The target was a DUF7344 domain-containing protein from Halobacteria, and the sequence used may represent a single domain of it. Its binding site combined helical surfaces with a loop near the C-terminus.

Target sequence: MMTHSLDACLRLVADQHRRRIIHHLRHEATGATTFDDLVEQIHRRASDSKNGPPQDRDKLAIQFHHTHLPKLADYGVVEFEHTTGTVRYHPDEQVEAVLDSLPGEVSLPNP

Starting antibody Fv: VH: EVTLKESGPALVKPTQTLTLTCTFSGFSLSTAGASVGWIRQPPGKALEWLANISWNDIKLYNPSLKNRLTISKDTSKNQVVLTMTNMDPVDTATYYCARYERTRFGVWGQGTMVTVSS VL: DIQMTQSPSSLSASVGDRVTITCLASEDIWGYLAWYQQKPGKAPKLLIYAASNLQSGVPSRFSGSGSGTDYTLTISSLQPEDFATYYCQQSWSAPLTFGGGTKVEIK

In silico complex, binder last:
């Protein structure tokens, strides 16, 4: 995999949902989970938080499927197998360095 | 070996601005993955987080301090500076700087006691 | 803000006792929890990070466990040098927050 710029990394992790996806996957024992489980866990966390309006689970699933997982996959930090619904985490040194220097859930400045 | 040391005035009068400098060695804020944070502890009381600054210049502040805090770094000098305005006797505390990396404050300075009194 | 409720606030125990300190977060912190030991007049010292990982150089009698909102620090056999105040700290969400501390006194 080719090395990405710091700016590309910051754009990737600027989105709250992409950070939550990465944090969830980093804590999975196998480094993988199903798409449905991922959506369920992130939706439950968002519903329990004061960090913005409640989100429709179906709309969240659409955003994950069409926007967030493709962007994470294009960067190389996830692999999404559409036939099985498996989402697999591939740790990236730069992404982890950015996230490790910050709290787990933080509002990042806009690029 | 990573070390950090706080410096600044031991006595500050109410309403004055406190400036504290953290000088560190054994790591650089030009290197990916590191942050430096400030934590204070009033005598006999719990620790309170104040601010962090990351290697890529992301700054985080405790919102309870209502814009009294400014954090900055000078990477060439291995220094981080915290400024806290409008000091009050309730701000009397030991002030620590510490390296934050990979979810924890792994190395702390010895702390500097700041007393706010007339 | 995530509140960290630490219990007990103080305890007395004998050398050799098993000591357990509990830390409760007001919301899920995903294992982003550290434990620190602080002796009088000294800076805090990291013991445990990411809920259960022992920091290098820390004796193996210290262990951490927990997930979600409930976390525990255990000292399996209390030693005289373990007289200190212990703090938990969450690093999931800013502001970073500490528990109120647990003072451990040796009988």
């Amino acid at each position: 995999m080719m090395t990405h710029s710091l700016d590309a990394c910051l754009r990737l992790v600027a989105d709250q949902h992409r950070r939550r996806i990465i944090h969830h996957l980093r804590h999975e024992a196998t480094g993988a989970t199903t798409f449905d489980d991922l959506v369920e866990q992130i939706h439950r966390r968002a519903s329990d938080s004061k960090n913005g309006p409640p989100q429709d689970r179906d709309k969240l699933a659409i955003q994950f499927h069409h926007t967030h997982l493709p962007k994470l996959a294009d960067y190389g930090v996830v692999e999404f197998e559409h036939t099985t619904g498996t989402v697999r985490y591939h740790p990236d040194e730069q992404v982890e360095a950015v996230l490790d220097s910050l709290p787990g859930e933080v509002s990042l400045p806009n690029p | 070996e990573v070390t950090l040391k706080e410096s600044g005035p031991a006595l500050v009068k109410p309403t004055q601005t406190l400036t504290l400098t953290c000088t560190f060695s054994g790591f650089s804020l030009s290197t990916a993955g590191a942050s430096v944070g400030w934590i204070r502890q009033p005598p006999g009381k719990a620790l309170e987080w104040l601010a962090n600054i990351s290697w890529n210049d992301i700054k985080l502040y405790n919102p309870s301090l209502k814009n009294r805090l400014t954090i900055s770094k000078d990477t060439s000098k291995n220094q981080v500076v915290l400024t806290m305005t409008n000091m009050d006797p309730v701000d009397t505390a030991t002030y620590y700087c510490a390296r934050y990396e990979r979810t924890r404050f792994g190395v702390w300075g010895q702390g500097t006691m700041v007393t706010v009194s007339s | 803000d995530i509140q960290m409720t630490q219990s007990p606030s103080s305890l007395s125990a004998s050398v050799g006792d098993r000591v357990t300190i509990t830390c409760l977060a007001s919301e899920d912190i995903w294992g982003y929890l550290a434990w620190y030991q602080q002796k009088p007049g000294k800076a805090p010292k990291l013991l445990i990070y990411a809920a259960s990982n022992l920091q290098s150089g820390v004796p193996s009698r210290f262990s951490g466990s927990g997930s979600g909102t409930d976390y525990t620090l255990t000292i399996s056999s209390l030693q005289p040098e373990d007289f200190a105040t212990y703090y938990c700290q969450q690093s999931w969400s800013a502001p970073l927050t500490f528990g109120g501390g647990t003072k451990v006194e040796i009988k």

Every structure and every effect on binding reported here came from computation, and none was measured experimentally. Binder residues carry the prefix H: (heavy chain) or L: (light chain), and unprefixed residues belong to the target. Numbering is sequential along each chain and follows no antibody scheme.

In the starting model, the heavy chain engaged the end of a target helix and the following loop, from D100 to L108. The light chain met the same loop at P103 to E105, along with the helical residues H23, H24, H27 and R45. Each mutant was built on the best design so far, termed the current lead, and compared with it.

When H:R102N was applied, binding was predicted to weaken. The CDR-H3 arginine had rested against D100 and shared a backbone hydrogen bond with it. The mutant could not be placed reliably, but a shorter, neutral side chain was plausibly a poorer neighbour for an acidic residue.

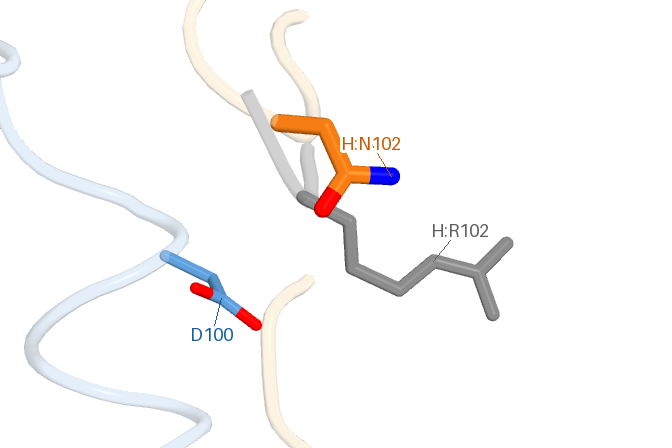
H:R102N beside D100, with the old side chain in gray, the new one in orange and the target in blue. In every panel, a dashed line is a polar contact in that particular model; the text counts only contacts that most of the models share.

H:S54R was a probable impairment of binding, and a large one. The CDR-H2 serine had only grazed S101 and L102, and the mutant yielded no dependable binding geometry. Sparse contact need not imply spare room, and arginine may have been too large for the position.

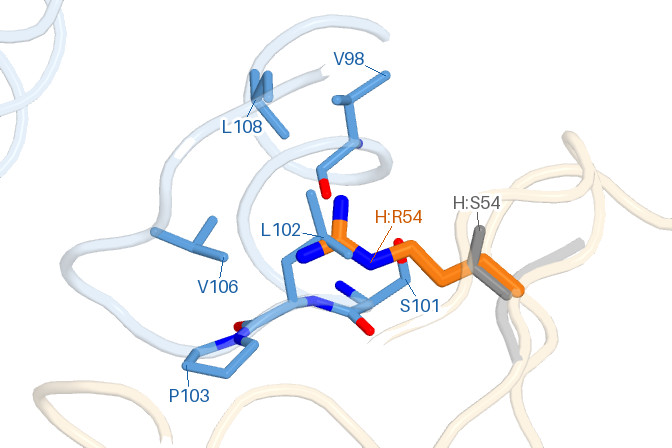
H:S54R laid onto the earlier pose, near V98, S101, L102 and P103.

Relative to the current lead, L:W30N+L:W92Q weakened the predicted association. L:W30 had lain against H24 and R45, while L:W92 had covered H23, G104 and E105 and hydrogen-bonded to the latter two. Loss of broad aromatic surface was a likely cause, although the mutant's placement was uncertain and neither edit could be blamed individually.

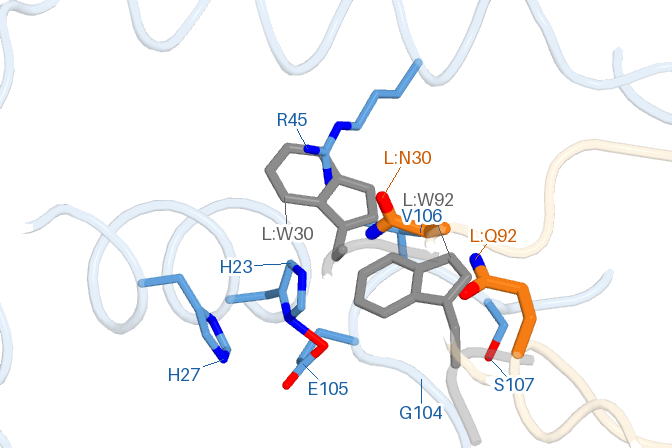
L:W30N+L:W92Q with nearby target residues, including H23, R45, G104 and E105.

What H:S54Y produced was much weaker computed binding. No trustworthy model showed how tyrosine would sit where serine had skirted S101 and L102. Since a neutral ring fared poorly just as a charged chain had, bulk seemed the common problem.

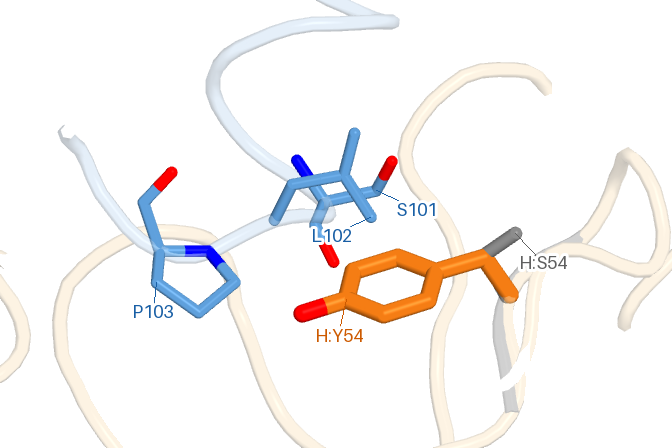
H:S54Y superimposed on the earlier pose, beside S101, L102 and P103.

Benchmarked against the current lead, H:G33R+L:D28K ranked far lower for predicted binding. H:G33 had lightly touched A97, D100 and S101, and L:D28 had just reached R45. The new contacts were unresolved. Arginine might have crowded the helix, lysine might have repelled R45, or both.

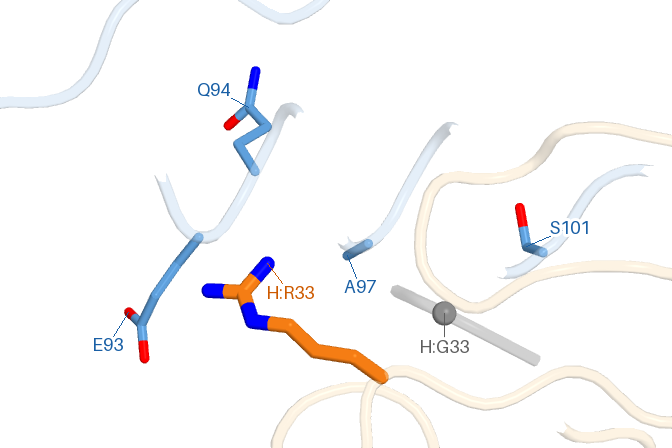
H:G33R with E93, Q94, A97 and S101.

With H:Y100I applied, the hold on the target was expected to weaken sharply. The CDR-H3 tyrosine had packed against S101 and L102, where the helix gives way to the loop. The mutant had no reliable pose, but a short, branched side chain probably could not replace the reach and flat face of the ring.

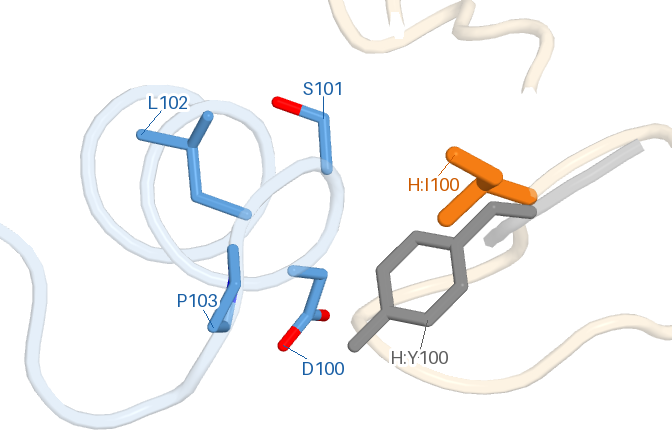
H:Y100I laid onto the earlier pose, with D100 to P103.

H:R102G amounted to a probable severe impairment. Whether the backbone bond to D100 survived could not be determined, but glycine has no side chain to pack there. The penalty exceeded that of asparagine, perhaps because glycine also made CDR-H3 more flexible.

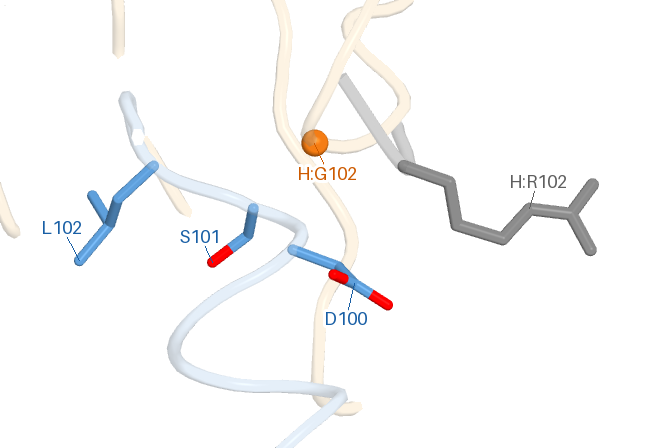
H:R102G superimposed on the earlier pose, beside D100, S101 and L102.

Compared with the current lead, L:D28R+L:S91G weakened the modelled association. L:D28 had sat at the edge of R45, and L:S91 had formed a main-chain hydrogen bond with G104. The mutant's geometry was uncertain, so charge repulsion near R45 and a looser CDR-L3 both remained possible explanations.

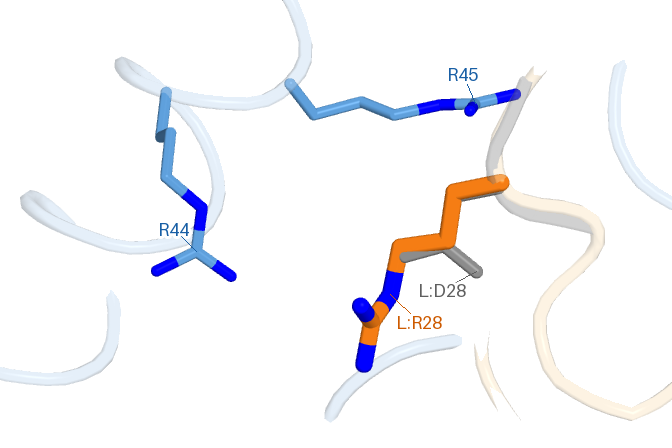
L:D28R laid onto the earlier pose, near R44 and R45.

H:G33V produced far weaker predicted binding. Glycine had allowed CDR-H1 to pass close to A97, D100 and S101, and no credible pose emerged with valine. This single edit suggested that the position left little room for a side chain, consistent with the earlier mutant containing H:G33R.

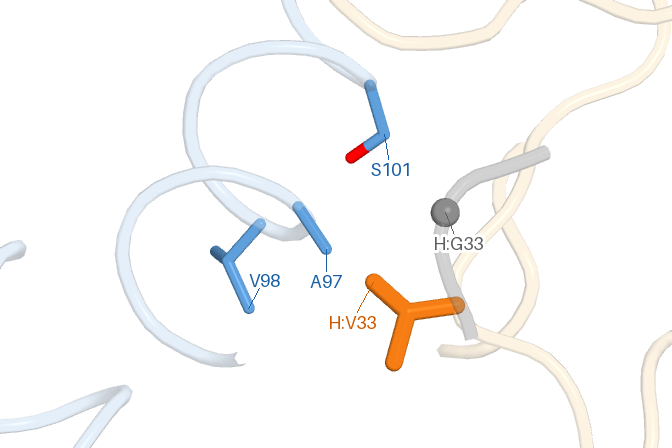
H:G33V with A97, V98 and S101.

Set against the current lead, still the starting design, H:R102K+L:E27S ranked higher for computed binding. Lysine kept the packing and backbone bond at D100, as well as the positive charge. L:S27 gave up the glutamate's marginal contact with S49, and nearby L:W30 gained packing against H23. The benefit could not be assigned to either edit, and both were carried forward.

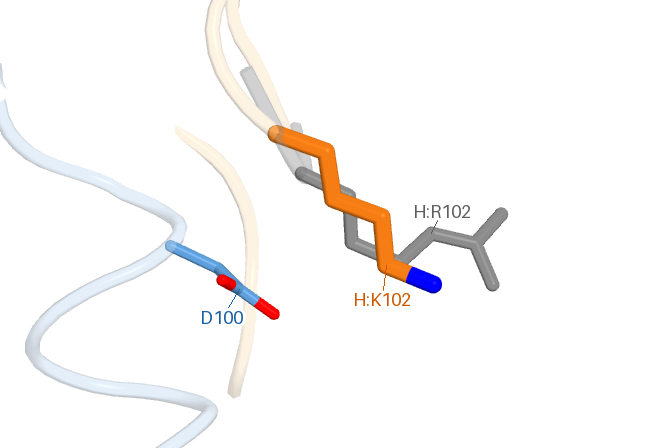
H:R102K beside D100.

When H:T103H was added, binding was predicted to strengthen. Threonine had scarcely reached D100, whereas histidine packed against it and hydrogen-bonded to the backbone of L102. H:Y100 also acquired a hydrogen bond to that backbone. The longer, polar ring appeared to suit the end of a helix, where main-chain groups often lack partners. This edit joined the current lead.

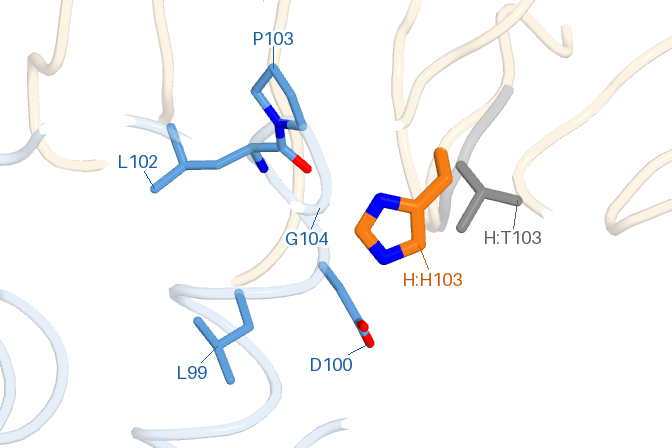
H:T103H with L99, D100 and L102 to G104.

L:W92K was a probable impairment. Lysine preserved the backbone bonds to G104 and E105 and formed a salt bridge with E105, but no longer packed against G104. Elsewhere, L:W30 gained contact with E105, while a salt bridge that L:D28 made with R45 in the current lead disappeared. The new charge pair apparently did not repay these losses.

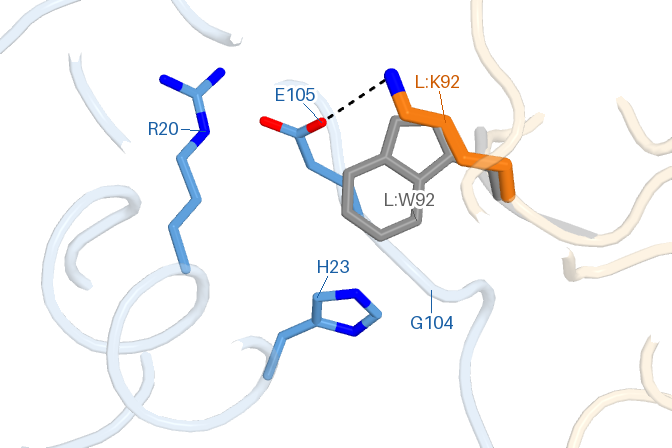
L:W92K with R20, H23, G104 and E105.

Relative to the current lead, H:L60M greatly weakened the predicted association. Methionine lay against P103 and V106 as leucine had, so the local contacts did not explain the result. H:N52 and H:Y100 gained packing with P103, and H:H103 bonded to the L99 backbone, but H:W55 lost its contacts with A97 and V98 and its hydrogen bond to S101. The longer side chain may have shifted the seating of the heavy chain.

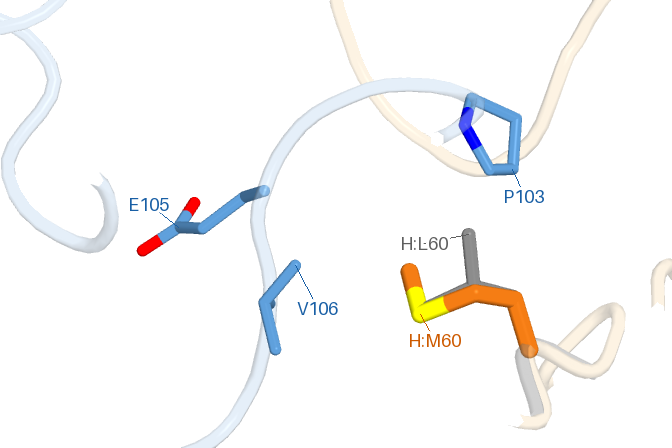
H:L60M near P103, E105 and V106, with the old binder laid onto the new pose.

What L:Y32F produced was tighter modelled binding. Removing the hydroxyl eliminated a hydrogen bond to H23, yet the ring stayed against H23 and G104, and L:W92 gained packing with H23. A hydrogen bond must offset the cost of stripping water from its partners, and here aromatic packing seemed to be worth more. The edit was retained in the current lead.

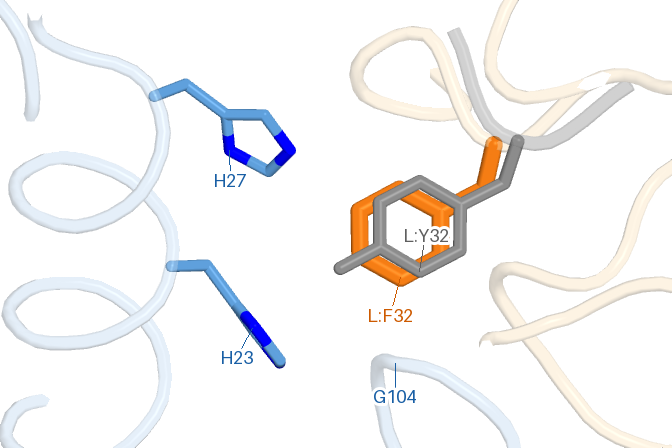
L:Y32F with H23, H27 and G104.

Benchmarked against this updated lead, H:L60I+L:D28L ranked far lower for predicted binding. H:L60 had contacted P103 and V106, and L:D28 had packed against R45 and formed a salt bridge with it. The mutant could not be positioned with confidence. Leucine cannot supply that charge pair, and isoleucine branches closer to the backbone than the residue it replaced, so either edit could have contributed.

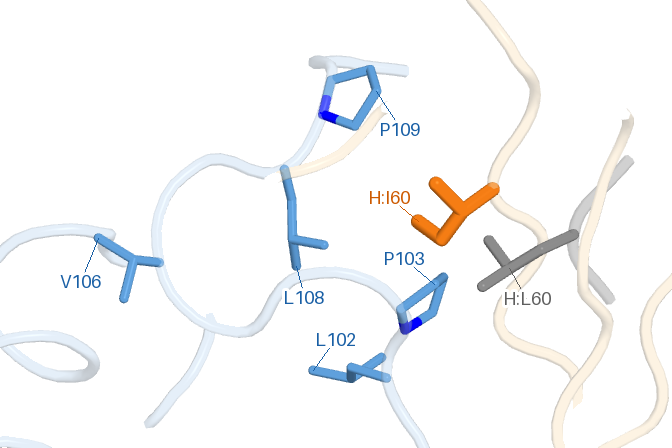
H:L60I with L102, P103, V106, L108 and P109.

Once H:Y100H was introduced, binding was expected to weaken substantially. Tyrosine had packed against S101 and L102 and bonded to the L102 backbone, whereas histidine merely brushed D100 and S101. The hydrogen bonds from H:W55 to S101 and from L:S91 to G104 were also lost. Like isoleucine, the smaller ring seemed unable to fill this central position.

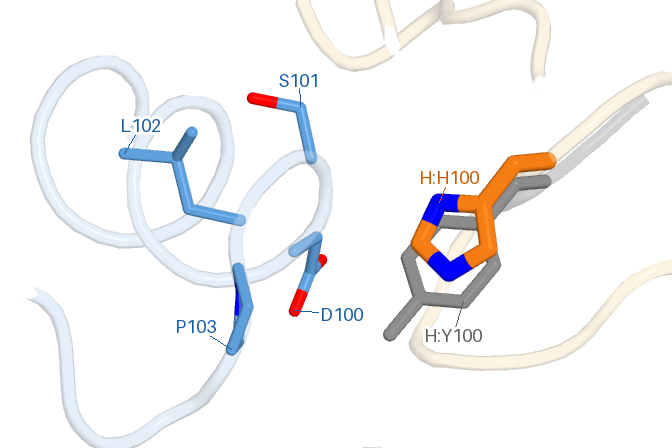
H:Y100H with D100 to P103.

H:L60F+L:S91A registered as a probable major impairment. Phenylalanine retained P103 and V106 and additionally reached L102, but H:W55 lost its packing with V98. L:A91 only skimmed P103 and G104, without the serine's backbone bond to G104. Because alanine has the same backbone groups, that loss suggested a displacement, which either edit might have caused.

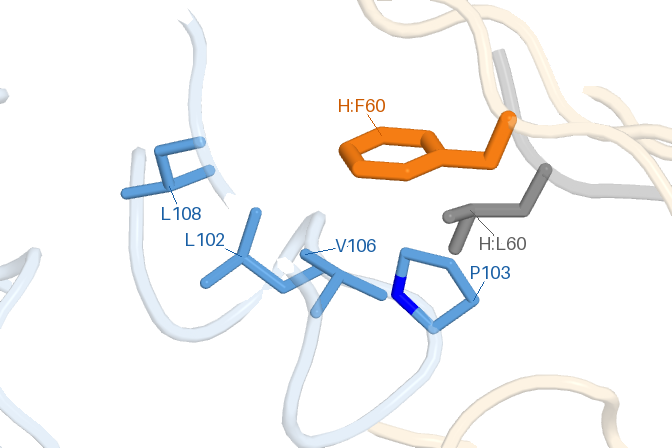
H:L60F with L102, P103, V106 and L108.

Relative to the current lead, H:I58Y+H:Y100F markedly weakened the computed association. H:Y58 kept the isoleucine's contacts with L102 and P109, added V106 and L108, and bonded to the S107 backbone. H:F100 still packed against S101 and L102 but lacked the hydrogen bond to L102. H:S35 exchanged its bond to S101 for packing, H:W55 traded A97 and V98 for L6, and H:H103 gained a backbone bond with D100. The added contacts apparently did not offset the disruption around S101 and L102, although the roles of the two edits could not be separated.

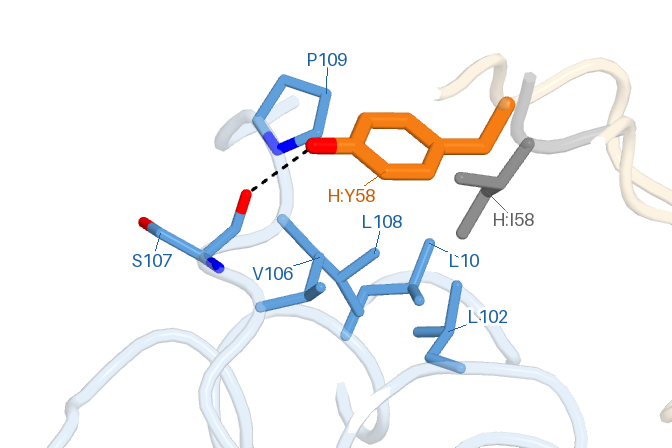
H:I58Y with L10, L102 and V106 to P109.

The best design overall carried H:R102K+H:T103H+L:E27S+L:Y32F. It ranked far above the starting design for predicted binding, and its interface was modelled with confidence.

Final Fv: VH: EVTLKESGPALVKPTQTLTLTCTFSGFSLSTAGASVGWIRQPPGKALEWLANISWNDIKLYNPSLKNRLTISKDTSKNQVVLTMTNMDPVDTATYYCARYEKHRFGVWGQGTMVTVSS VL: DIQMTQSPSSLSASVGDRVTITCLASSDIWGFLAWYQQKPGKAPKLLIYAASNLQSGVPSRFSGSGSGTDYTLTISSLQPEDFATYYCQQSWSAPLTFGGGTKVEIK

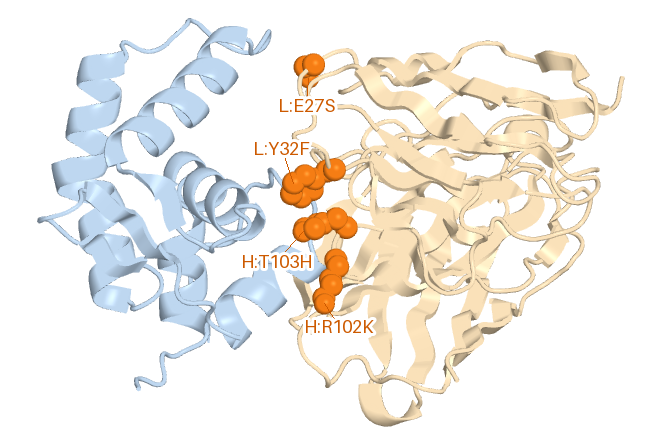
The whole final complex, with the target in pale blue, the binder in pale orange and the side chains that differ from the start as orange spheres.

Taken together, the predictions favoured a binder that followed the target backbone from A97 to E105 with hydrogen bonds and surrounded it with closely fitted side chains. In CDR-H3, this meant tyrosine at H:100, a long, positively charged residue at H:102 beside D100, and histidine at H:103 to reach the L102 backbone. H:S35 and H:W55 held the helix end, and L:L96 met P103, although none of these was varied. H:I58 and H:L60 covered the hydrophobic part of the loop, and every mutant that replaced the leucine ranked far lower.

On the light chain, the models favoured aromatic surface around H23, supplied by L:W30, L:F32 and L:W92, with phenylalanine preferred to tyrosine at L:32. L:S91 and L:W92 provided backbone bonds to the loop at G104 and E105. An acidic residue at L:28 appeared to suit R45, though that position was only ever changed alongside another.

The predictions argued against added bulk at H:G33 and H:S54, smaller residues at H:Y100, short neutral ones at H:102, and flexible polar replacements for L:W92. An extra salt bridge or broader packing did not ensure better predicted binding when established contacts were lost elsewhere.